# Nanobody variants against a bacterial PEGA domain-containing protein

The nanobody covers a surface made mostly of β-strands on its target, a bacterial PEGA domain-containing protein. Aromatic side chains and threonines lie exposed there, alongside polar and charged residues and a neighboring loop. All structures and outcomes here are computed rather than measured, so every effect on binding should be read as a prediction.

Target sequence: MSQIWSLMAKKSLLITAAGAMLFLSGCAGSTQFGAAKISSDPEGAEVVNLRDNSHLGTTPVNVSFAGDAGTSEFMTIQLRKQGYIDKITTFWVNKRHKTALEADDNAIDISVTLEKTGNN

Starting nanobody: QVKLQESGGGLVQPGGSLRLSCASSVPVSRLLGVGWYRQAPGKQRELVAGITIDGSTNYADSVKGRFTISRDDAKNTVFLQMNSLTTEDTAVYYCNAKFLIGGVVLSYWGQGTQVTVSS

Predicted starting complex, target first:
């Protein structure tokens, strides 16, 4: 994957996939990566990161993170789809892979079932 | 305002066990997630184990298979069972809770409890 866009919250670094990888080294050690694949039933739900109200896309959508080895990202997302009740879900993403490609290949699956509104 | 109170830390020999408790002033079933973090001298604070509102769990690789996080809604407490302890587990352990108030995700920390693994 030569073109990956992912925006990271505070503690994670912003990774741009436009043909360059930013390699980070800190006093604490190497940079590692984590990823998640967000899906819903039914598909086509808008995903909002409630931490900063950013829009992550429409399910199915991938998110990825880079940062210090052994650290983790806590995600609070809201799925929104017309005709369905808004759903908040949370998950942790460990940064444990040495490359972004490895993280994407091993992305954790976050599957959300939506409930219809109205007279159901 | 969520208040968290850790307990159960102490001195233990290598190979021993401890059980940490995190009591919450808000029902733990309403928290978006509760995590146990630890910080050893000279190191960054790291997630050890977490449990989400849906009951899903997450573990650091260094503790997987030895530590177990659980949530007891009736006792309003999140537990961390720590088995097969080594000197590398020596740290201050903190409970952290995420809570949604007025559309804003807020983070609350306990004061910490010391765990020392030493012969």
């Amino acid at each position: 994957m030569s073109q990956i866009w992912s925006l990271m919250a505070k503690k994670s670094l912003l990774i741009t996939a436009a043909g360059a990888m930013l390699f980070l080294s800190g006093c604490a050690g190497s940079t590692q990566f984590g990823a998640a694949k967000i899906s819903s039933d039914p598909e086509g739900a808008e995903v909002v990161n409630l931490r900063d109200n950013s829009h992550l896309g429409t399910t199915p959508v991938n998110v990825s993170f880079a940062g210090d080895a052994g650290t983790s990202e806590f995600m609070t997302i809201q799925l929104r789809k017309q005709g369905y009740i808004d759903k908040i879900t949370t998950f942790w993403v460990n940064k444990r892979h040495k490359t972004a490609l490895e993280a994407d290949d091993n992305a954790i699956d976050i599957s959300v079932t939506l409930e219809k509104t109205g007279n159901n | 305002q969520v208040k968290l109170q850790e307990s159960g830390g102490g001195l233990v020999q290598p190979g021993g066990s401890l059980r940490l408790s995190c009591a919450s002033s808000v029902p733990v079933s309403r928290l978006l997630g509760v995590g146990w973090y630890r910080q050893a001298p000279g190191k960054q604070r790291e997630l050890v184990a977490g449990i989400t509102i849906d009951g899903s769990t997450n573990y650091a690789d260094s503790v997987k298979g030895r530590f177990t996080i659980s949530r007891d809604d009736a006792k309003n407490t999140v537990f961390l069972q720590m088995n097969s302890l080594t000197t590398e587990d020596t740290a201050v352990y903190y409970c952290n809770a995420k809570f949604l108030i007025g559309g804003v995700v807020l983070s609350y920390w306990g004061q910490g409890t010391q765990v020392t693994v030493s012969s």

Residues are numbered sequentially along each chain, not by an antibody numbering scheme. In the starting model, binder Leu47, Thr52 and Asn58 gather around target Trp92. Binder Leu32 rests against target Thr76 and Thr90, while in CDR3, Lys98 meets target Phe74 and Val105 meets target Leu50 and Thr76. Binder Asn58 and the Tyr59 backbone hydrogen-bond to target Asn94, and binder Asp61 forms a salt bridge with target Arg96.

Each trial is made from, and compared with, the best design so far, called the reference.

## Trial 1: G102D

G102D, in CDR3, is predicted to bind worse. Gly102 has no steady contact with the target, yet with aspartate there the complex cannot be modeled reliably. Contacts do not explain the loss, though the loop may need glycine's flexibility or tolerate a charge poorly.

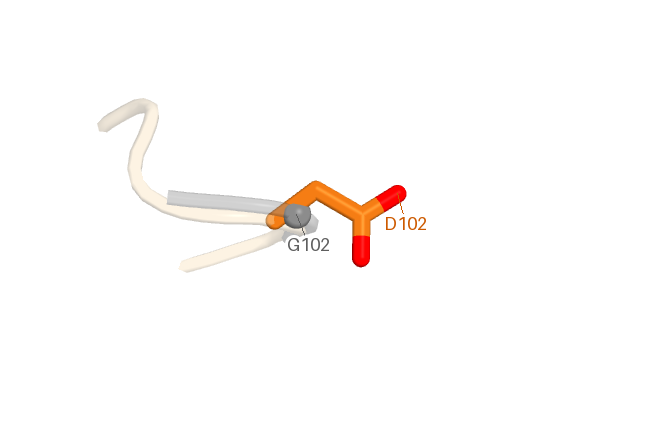
G102D, with no target residue close enough to draw; close-ups show the old side chain in gray, the new one in orange and target residues in blue. The close-ups each come from a single predicted structure, whose polar contacts are dashed; some don't hold up in repeat predictions, and the text doesn't count them.

## Trial 2: I53Q

With I53Q in CDR2, computed binding goes down sharply. Ile53 only grazes target Thr90, and the glutamine variant has no dependable placement on the target. So light a contact hardly accounts for the drop, and the branched, nonpolar side chain may instead help shape the loop.

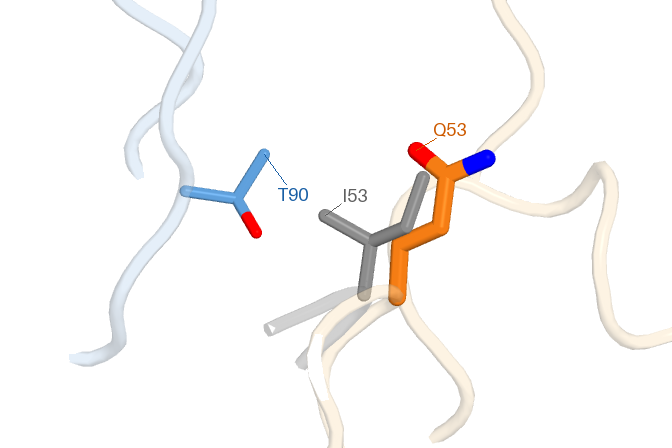
I53Q beside target Thr90.

## Trial 3: Y59K

The CDR2 swap Y59K leaves predicted binding about the same. Position 59 hydrogen-bonds to target Asn94 through its backbone, which lysine does just as tyrosine does. Binder Gln44 gains a contact with target Asp68, without evident benefit. The reference keeps Tyr59.

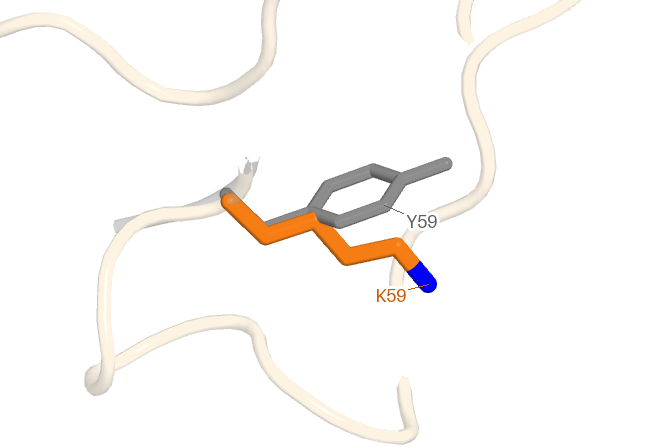
Y59K, with no target residue near enough to be shown.

## Trial 4: S56N

S56N, also in CDR2, is expected to help. Neither serine nor asparagine holds a steady contact with the target, so the contacts leave the gain unexplained. An effect on loop conformation is one possibility. Asn56 is carried forward in the new reference.

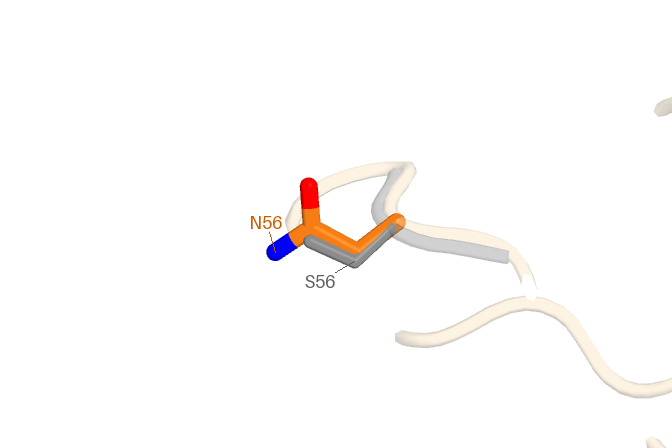
S56N, with no target residue within drawing range.

## Trial 5: K98Y

The CDR3 variant K98Y is a better predicted binder. Both side chains lie against target Phe74, and binder Val105 picks up a contact with target Leu50 that also appears in the starting model. An aromatic ring probably offers Phe74 a broader partner than lysine's flexible chain, and it removes a positive charge near target Arg51. Tyr98 joins the reference.

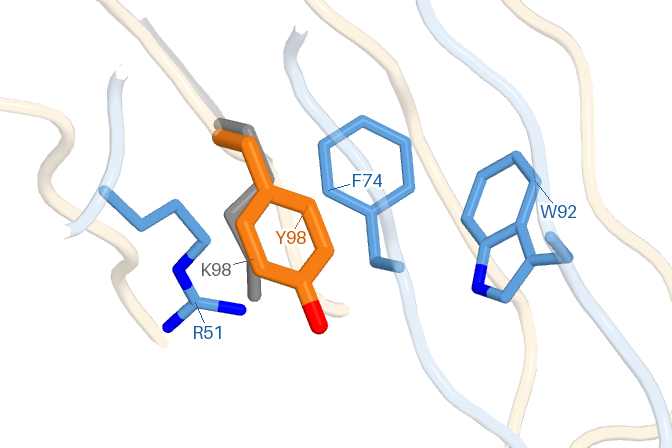
K98Y with target Arg51, Phe74 and Trp92.

## Trial 6: L32V

L32V, in CDR1, is expected to hurt. In the reference, Leu32 spans target Phe74, Thr76 and Thr90, and its backbone hydrogen-bonds to Thr90. The shorter valine keeps all of this except the contact with Thr76.

Binder Ile53 gains packing and a backbone hydrogen bond with target Thr90, but binder Asn58 and Tyr59 lose their bonds to target Asn94, and Val105 leaves target Arg51. Leucine's reach seems to help seat the wider interface, and it is retained.

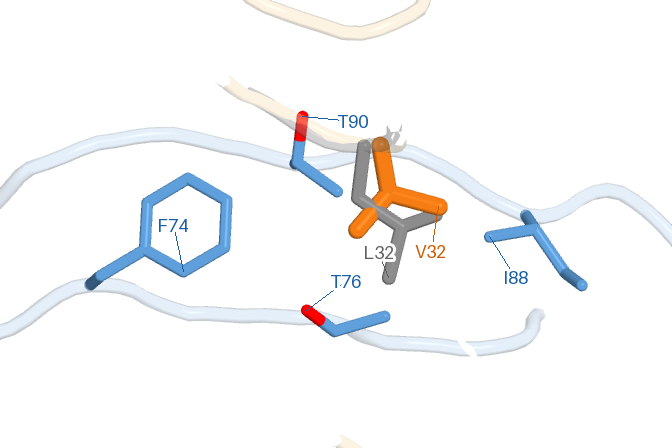
L32V among target Phe74, Thr76, Ile88 and Thr90.

## Trial 7: D54L

D54L, in CDR2, makes no clear difference to computed binding. Asp54 hydrogen-bonds to target Thr89, whereas leucine only brushes it, and binder Thr52 loses contact with target Thr90. The hydrogen bond apparently contributes little by itself, perhaps because water can satisfy the same groups. Asp54 stays in the reference.

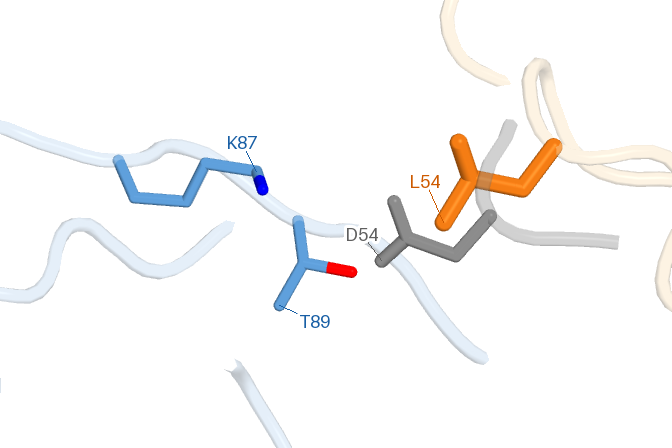
D54L near target Lys87 and Thr89.

## Trial 8: G33W

G33W, in CDR1, is predicted to diminish binding greatly. Gly33 sits in faint contact with target Phe74 and Trp92, and with tryptophan there, no trustworthy arrangement of the complex emerges. The large indole probably needs space that the target's rings already occupy.

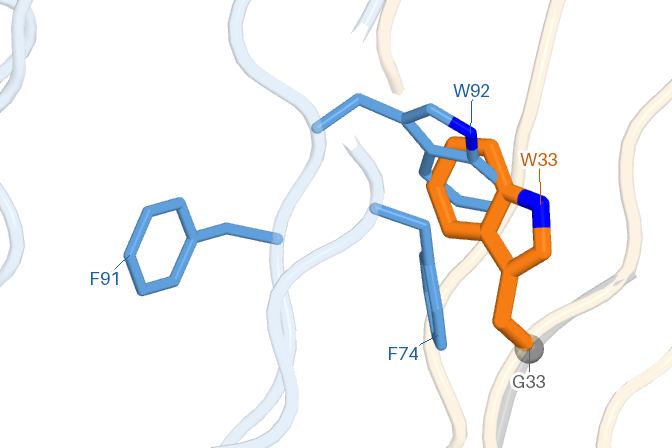
G33W laid onto the reference's pose, with target Phe74, Phe91 and Trp92.

## Trial 9: L32S

L32S, in CDR1, gives a far poorer predicted binder. Serine loses leucine's packing against target Phe74 and Thr76 and the backbone bond to Thr90, which it now only skims. The nanobody shifts on the target, parting binder Thr52 from target Thr90 and binder Val105 from target Leu50. Together with L32V, this suggests that the cost rises as the side chain becomes smaller and more polar.

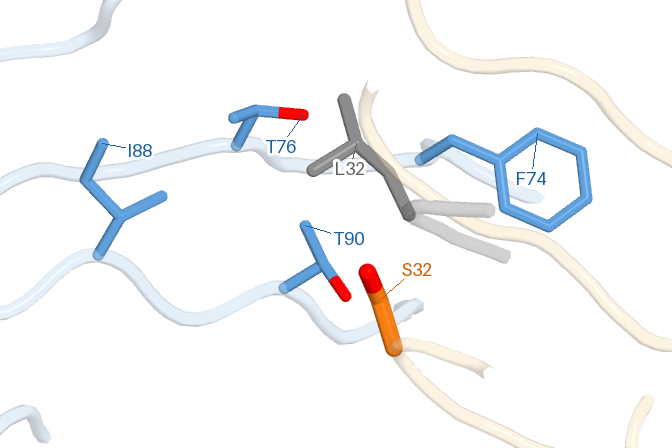
L32S with target Phe74, Thr76, Ile88 and Thr90.

## Trial 10: G33M

Computed binding falls steeply with the CDR1 swap G33M. Methionine packs against target Phe74 and Trp92, which glycine only grazes, and binder Tyr98 gains contact with target Arg51. However, binder Leu32 loses target Phe74 and its backbone bond to Thr90, and the bond from binder Tyr59 to target Asn94 disappears. The added side chain appears to act as a wedge, making contacts at its neighbors' expense.

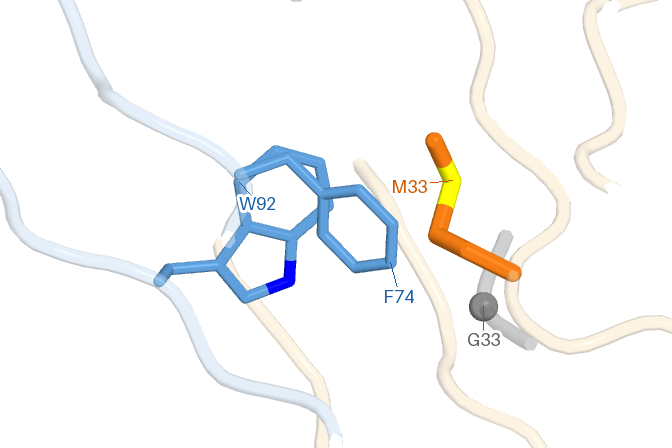
G33M next to target Phe74 and Trp92.

## Trial 11: S29T and D54E

Together, S29T in CDR1 and D54E in CDR2 are predicted to boost binding. Position 29 has no steady target contact as either serine or threonine. Glu54 keeps aspartate's hydrogen bond to target Thr89 and adds a salt bridge with target Lys87, plausibly because its extra methylene brings the carboxylate within reach. That bridge is a reasonable explanation, but neither swap is tested alone, so the credit cannot be divided. Both enter the reference.

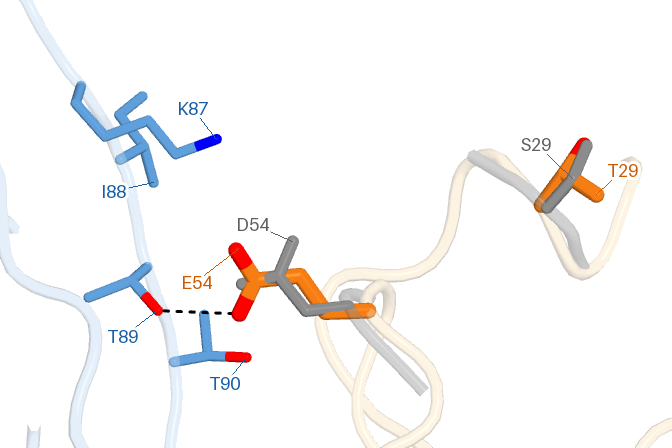
The D54E and S29T variant, with target Lys87, Ile88, Thr89 and Thr90.

## Trial 12: E54H

The CDR2 variant E54H is predicted to bind far worse. Histidine preserves the hydrogen bond to target Thr89 but loses the salt bridge with target Lys87, which suggests that a well-placed negative charge matters here. Since leucine matches aspartate in trial 7, charge seems useful only when it reaches the lysine. Histidine may also be an awkward neighbor for that residue. Glu54 is kept.

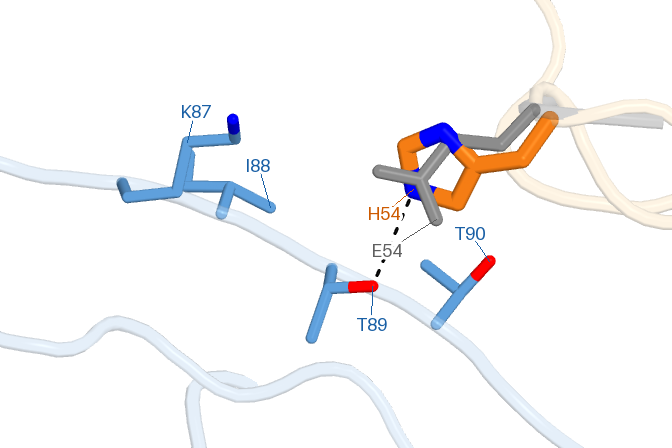
E54H alongside target Lys87, Ile88, Thr89 and Thr90.

## Trial 13: Y98K

Y98K, which restores the original CDR3 lysine, is expected to hurt considerably. Lysine still lies against target Phe74, but binder Val105 loses its contact with target Arg51. The result agrees with trial 5 and again points to a preference for an uncharged ring between these aromatic and basic target residues. Tyr98 remains.

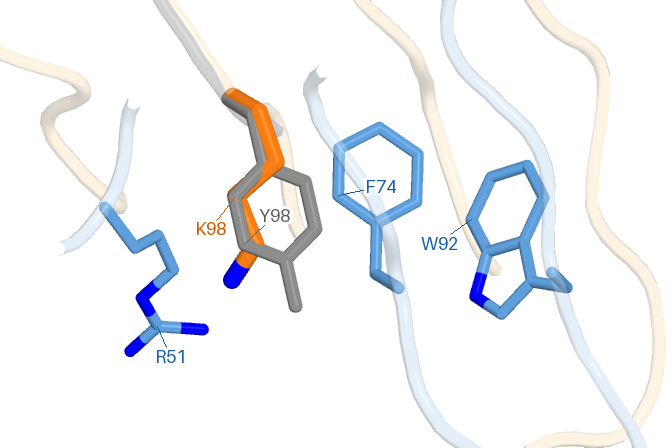
Y98K near target Arg51, Phe74 and Trp92.

## Trial 14: V34F

With V34F in CDR1, computed binding goes down. Valine and phenylalanine both make only marginal contact with target Trp92, while the salt bridge from binder Glu54 to target Lys87 is lost. This position usually points into the nanobody's core, so a larger side chain may disturb the adjacent CDR2.

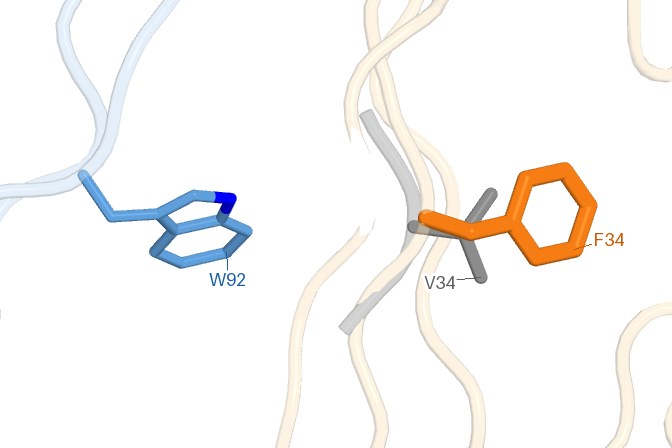
V34F with target Trp92.

## Trial 15: G35V and N58D

Combining G35V in CDR1 with N58D in CDR2 yields a much poorer predicted binder. In the reference, Gly35 lightly touches target Trp92, while Asn58 lies against that ring and hydrogen-bonds to target Asn94. The double variant cannot be positioned with confidence. Valine may crowd the tryptophan, and aspartate replaces a hydrogen-bond donor with a charge beside it, but either swap or both could be responsible.

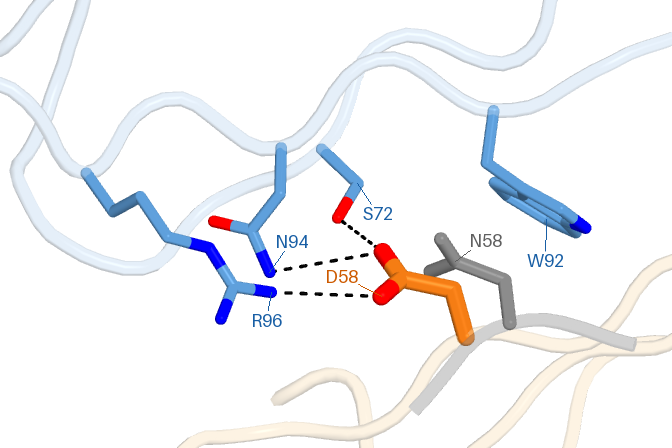
N58D with target Ser72, Trp92, Asn94 and Arg96.

## Trial 16: G50A and T52I

The CDR2 pair G50A and T52I is predicted to diminish binding severely. Ala50 presses against target Trp92 where glycine only skims it, and Ile52 keeps threonine's contact with Trp92 while adding target Thr90. Meanwhile, binder Glu54 loses both target Lys87 and Thr89, and binder Tyr59 loses its backbone bond to target Asn94. Extra bulk around the tryptophan may displace the loop's polar groups, although the two swaps cannot be judged separately.

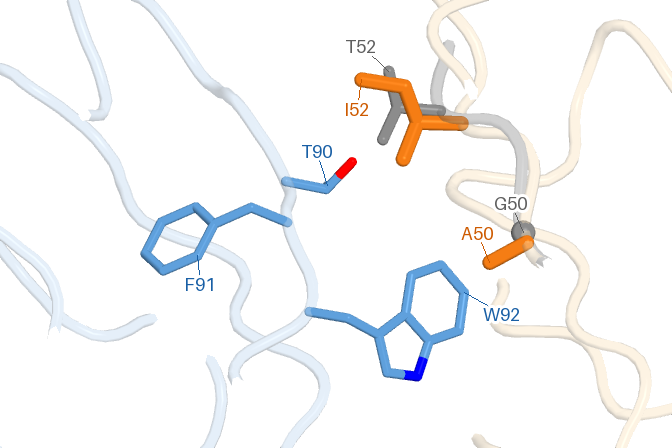
T52I and G50A with target Thr90, Phe91 and Trp92.

## Trial 17: G33N

G33N, in CDR1, is predicted to bind much worse. Asparagine packs against target Phe74, in place of glycine's light contact with Phe74 and Trp92, and binder Tyr98 gains packing and a hydrogen bond with target Arg51. Yet binder Leu32 comes away from target Phe74 and Thr90, and binder Tyr59 no longer bonds to target Asn94. Aromatic, aliphatic and polar replacements all fare badly at position 33, which suggests a lack of room more than a mismatch in chemistry.

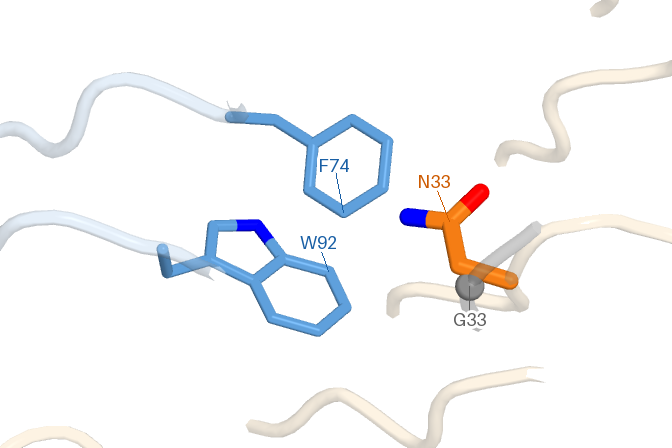
G33N beside target Phe74 and Trp92.

## Trial 18: V34P

The CDR1 swap V34P is expected to hurt greatly. Proline, like valine, makes little contact with target Trp92. Nearby, binder Leu32 loses target Phe74, Thr76 and its backbone bond to Thr90. Binder Ile53 gains packing with target Thr89 and Thr90 and a backbone bond to the latter, which evidently does not compensate. Proline restricts the backbone and lacks an amide hydrogen, so it probably distorts the segment that presents Leu32. Val34 is retained.

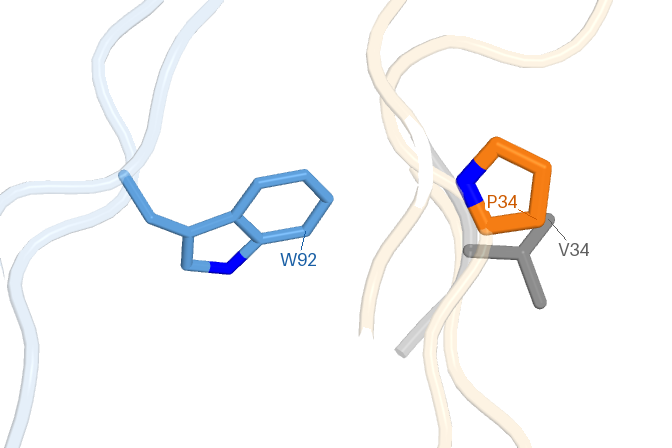
V34P near target Trp92.

## The final design

The best design overall is the reference established in trial 11, carrying S29T, D54E, S56N and K98Y. It is a far better predicted binder than the starting nanobody, and its interface is modeled with confidence.

Final nanobody: QVKLQESGGGLVQPGGSLRLSCASSVPVTRLLGVGWYRQAPGKQRELVAGITIEGNTNYADSVKGRFTISRDDAKNTVFLQMNSLTTEDTAVYYCNAYFLIGGVVLSYWGQGTQVTVSS

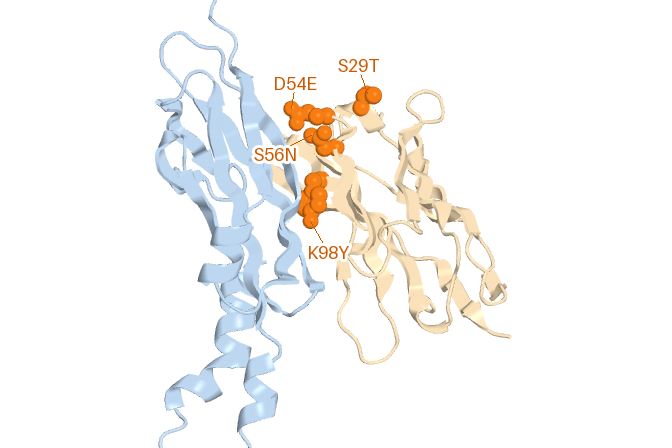
The whole final complex, with the target in pale blue, the binder in pale orange and side chains that differ from the start as orange spheres.

## What this target wants from a binder

The predictions favor a close fit around target Phe74 and Trp92. Binder position 32 does best with leucine, which spans target Phe74, Thr76 and Thr90 while its backbone bonds to Thr90. At position 98, tyrosine is preferred to lysine against Phe74. At position 54, the favored residue is glutamate, which reaches target Lys87 and Thr89. Asn56 is also favored, for reasons the contacts do not reveal, while Thr29 has no demonstrated benefit of its own.

Other contacts complete the modeled interface, though their side chains are not tested individually. Binder Tyr37 hydrogen-bonds to target Trp92, and binder Leu47, Thr52 and Asn58 pack around it. Binder Val105 covers target Leu50, Arg51 and Thr76. Polar links join binder Gln44 to target Asp68, binder Asn58 to target Asn94, and binder Asp61 to target Arg96. Position 59 bonds to Asn94 through its backbone and accepts either tyrosine or lysine.

The predictions argue against shortening binder Leu32, placing histidine at 54 or adding a side chain at Gly33. They also favor keeping Val34, Ile53 and Gly102 despite their scant contact with the target, and avoiding the pairs G35V with N58D and G50A with T52I. On this surface, extra packing is not expected to help when it displaces Leu32 or breaks the polar links made by CDR2.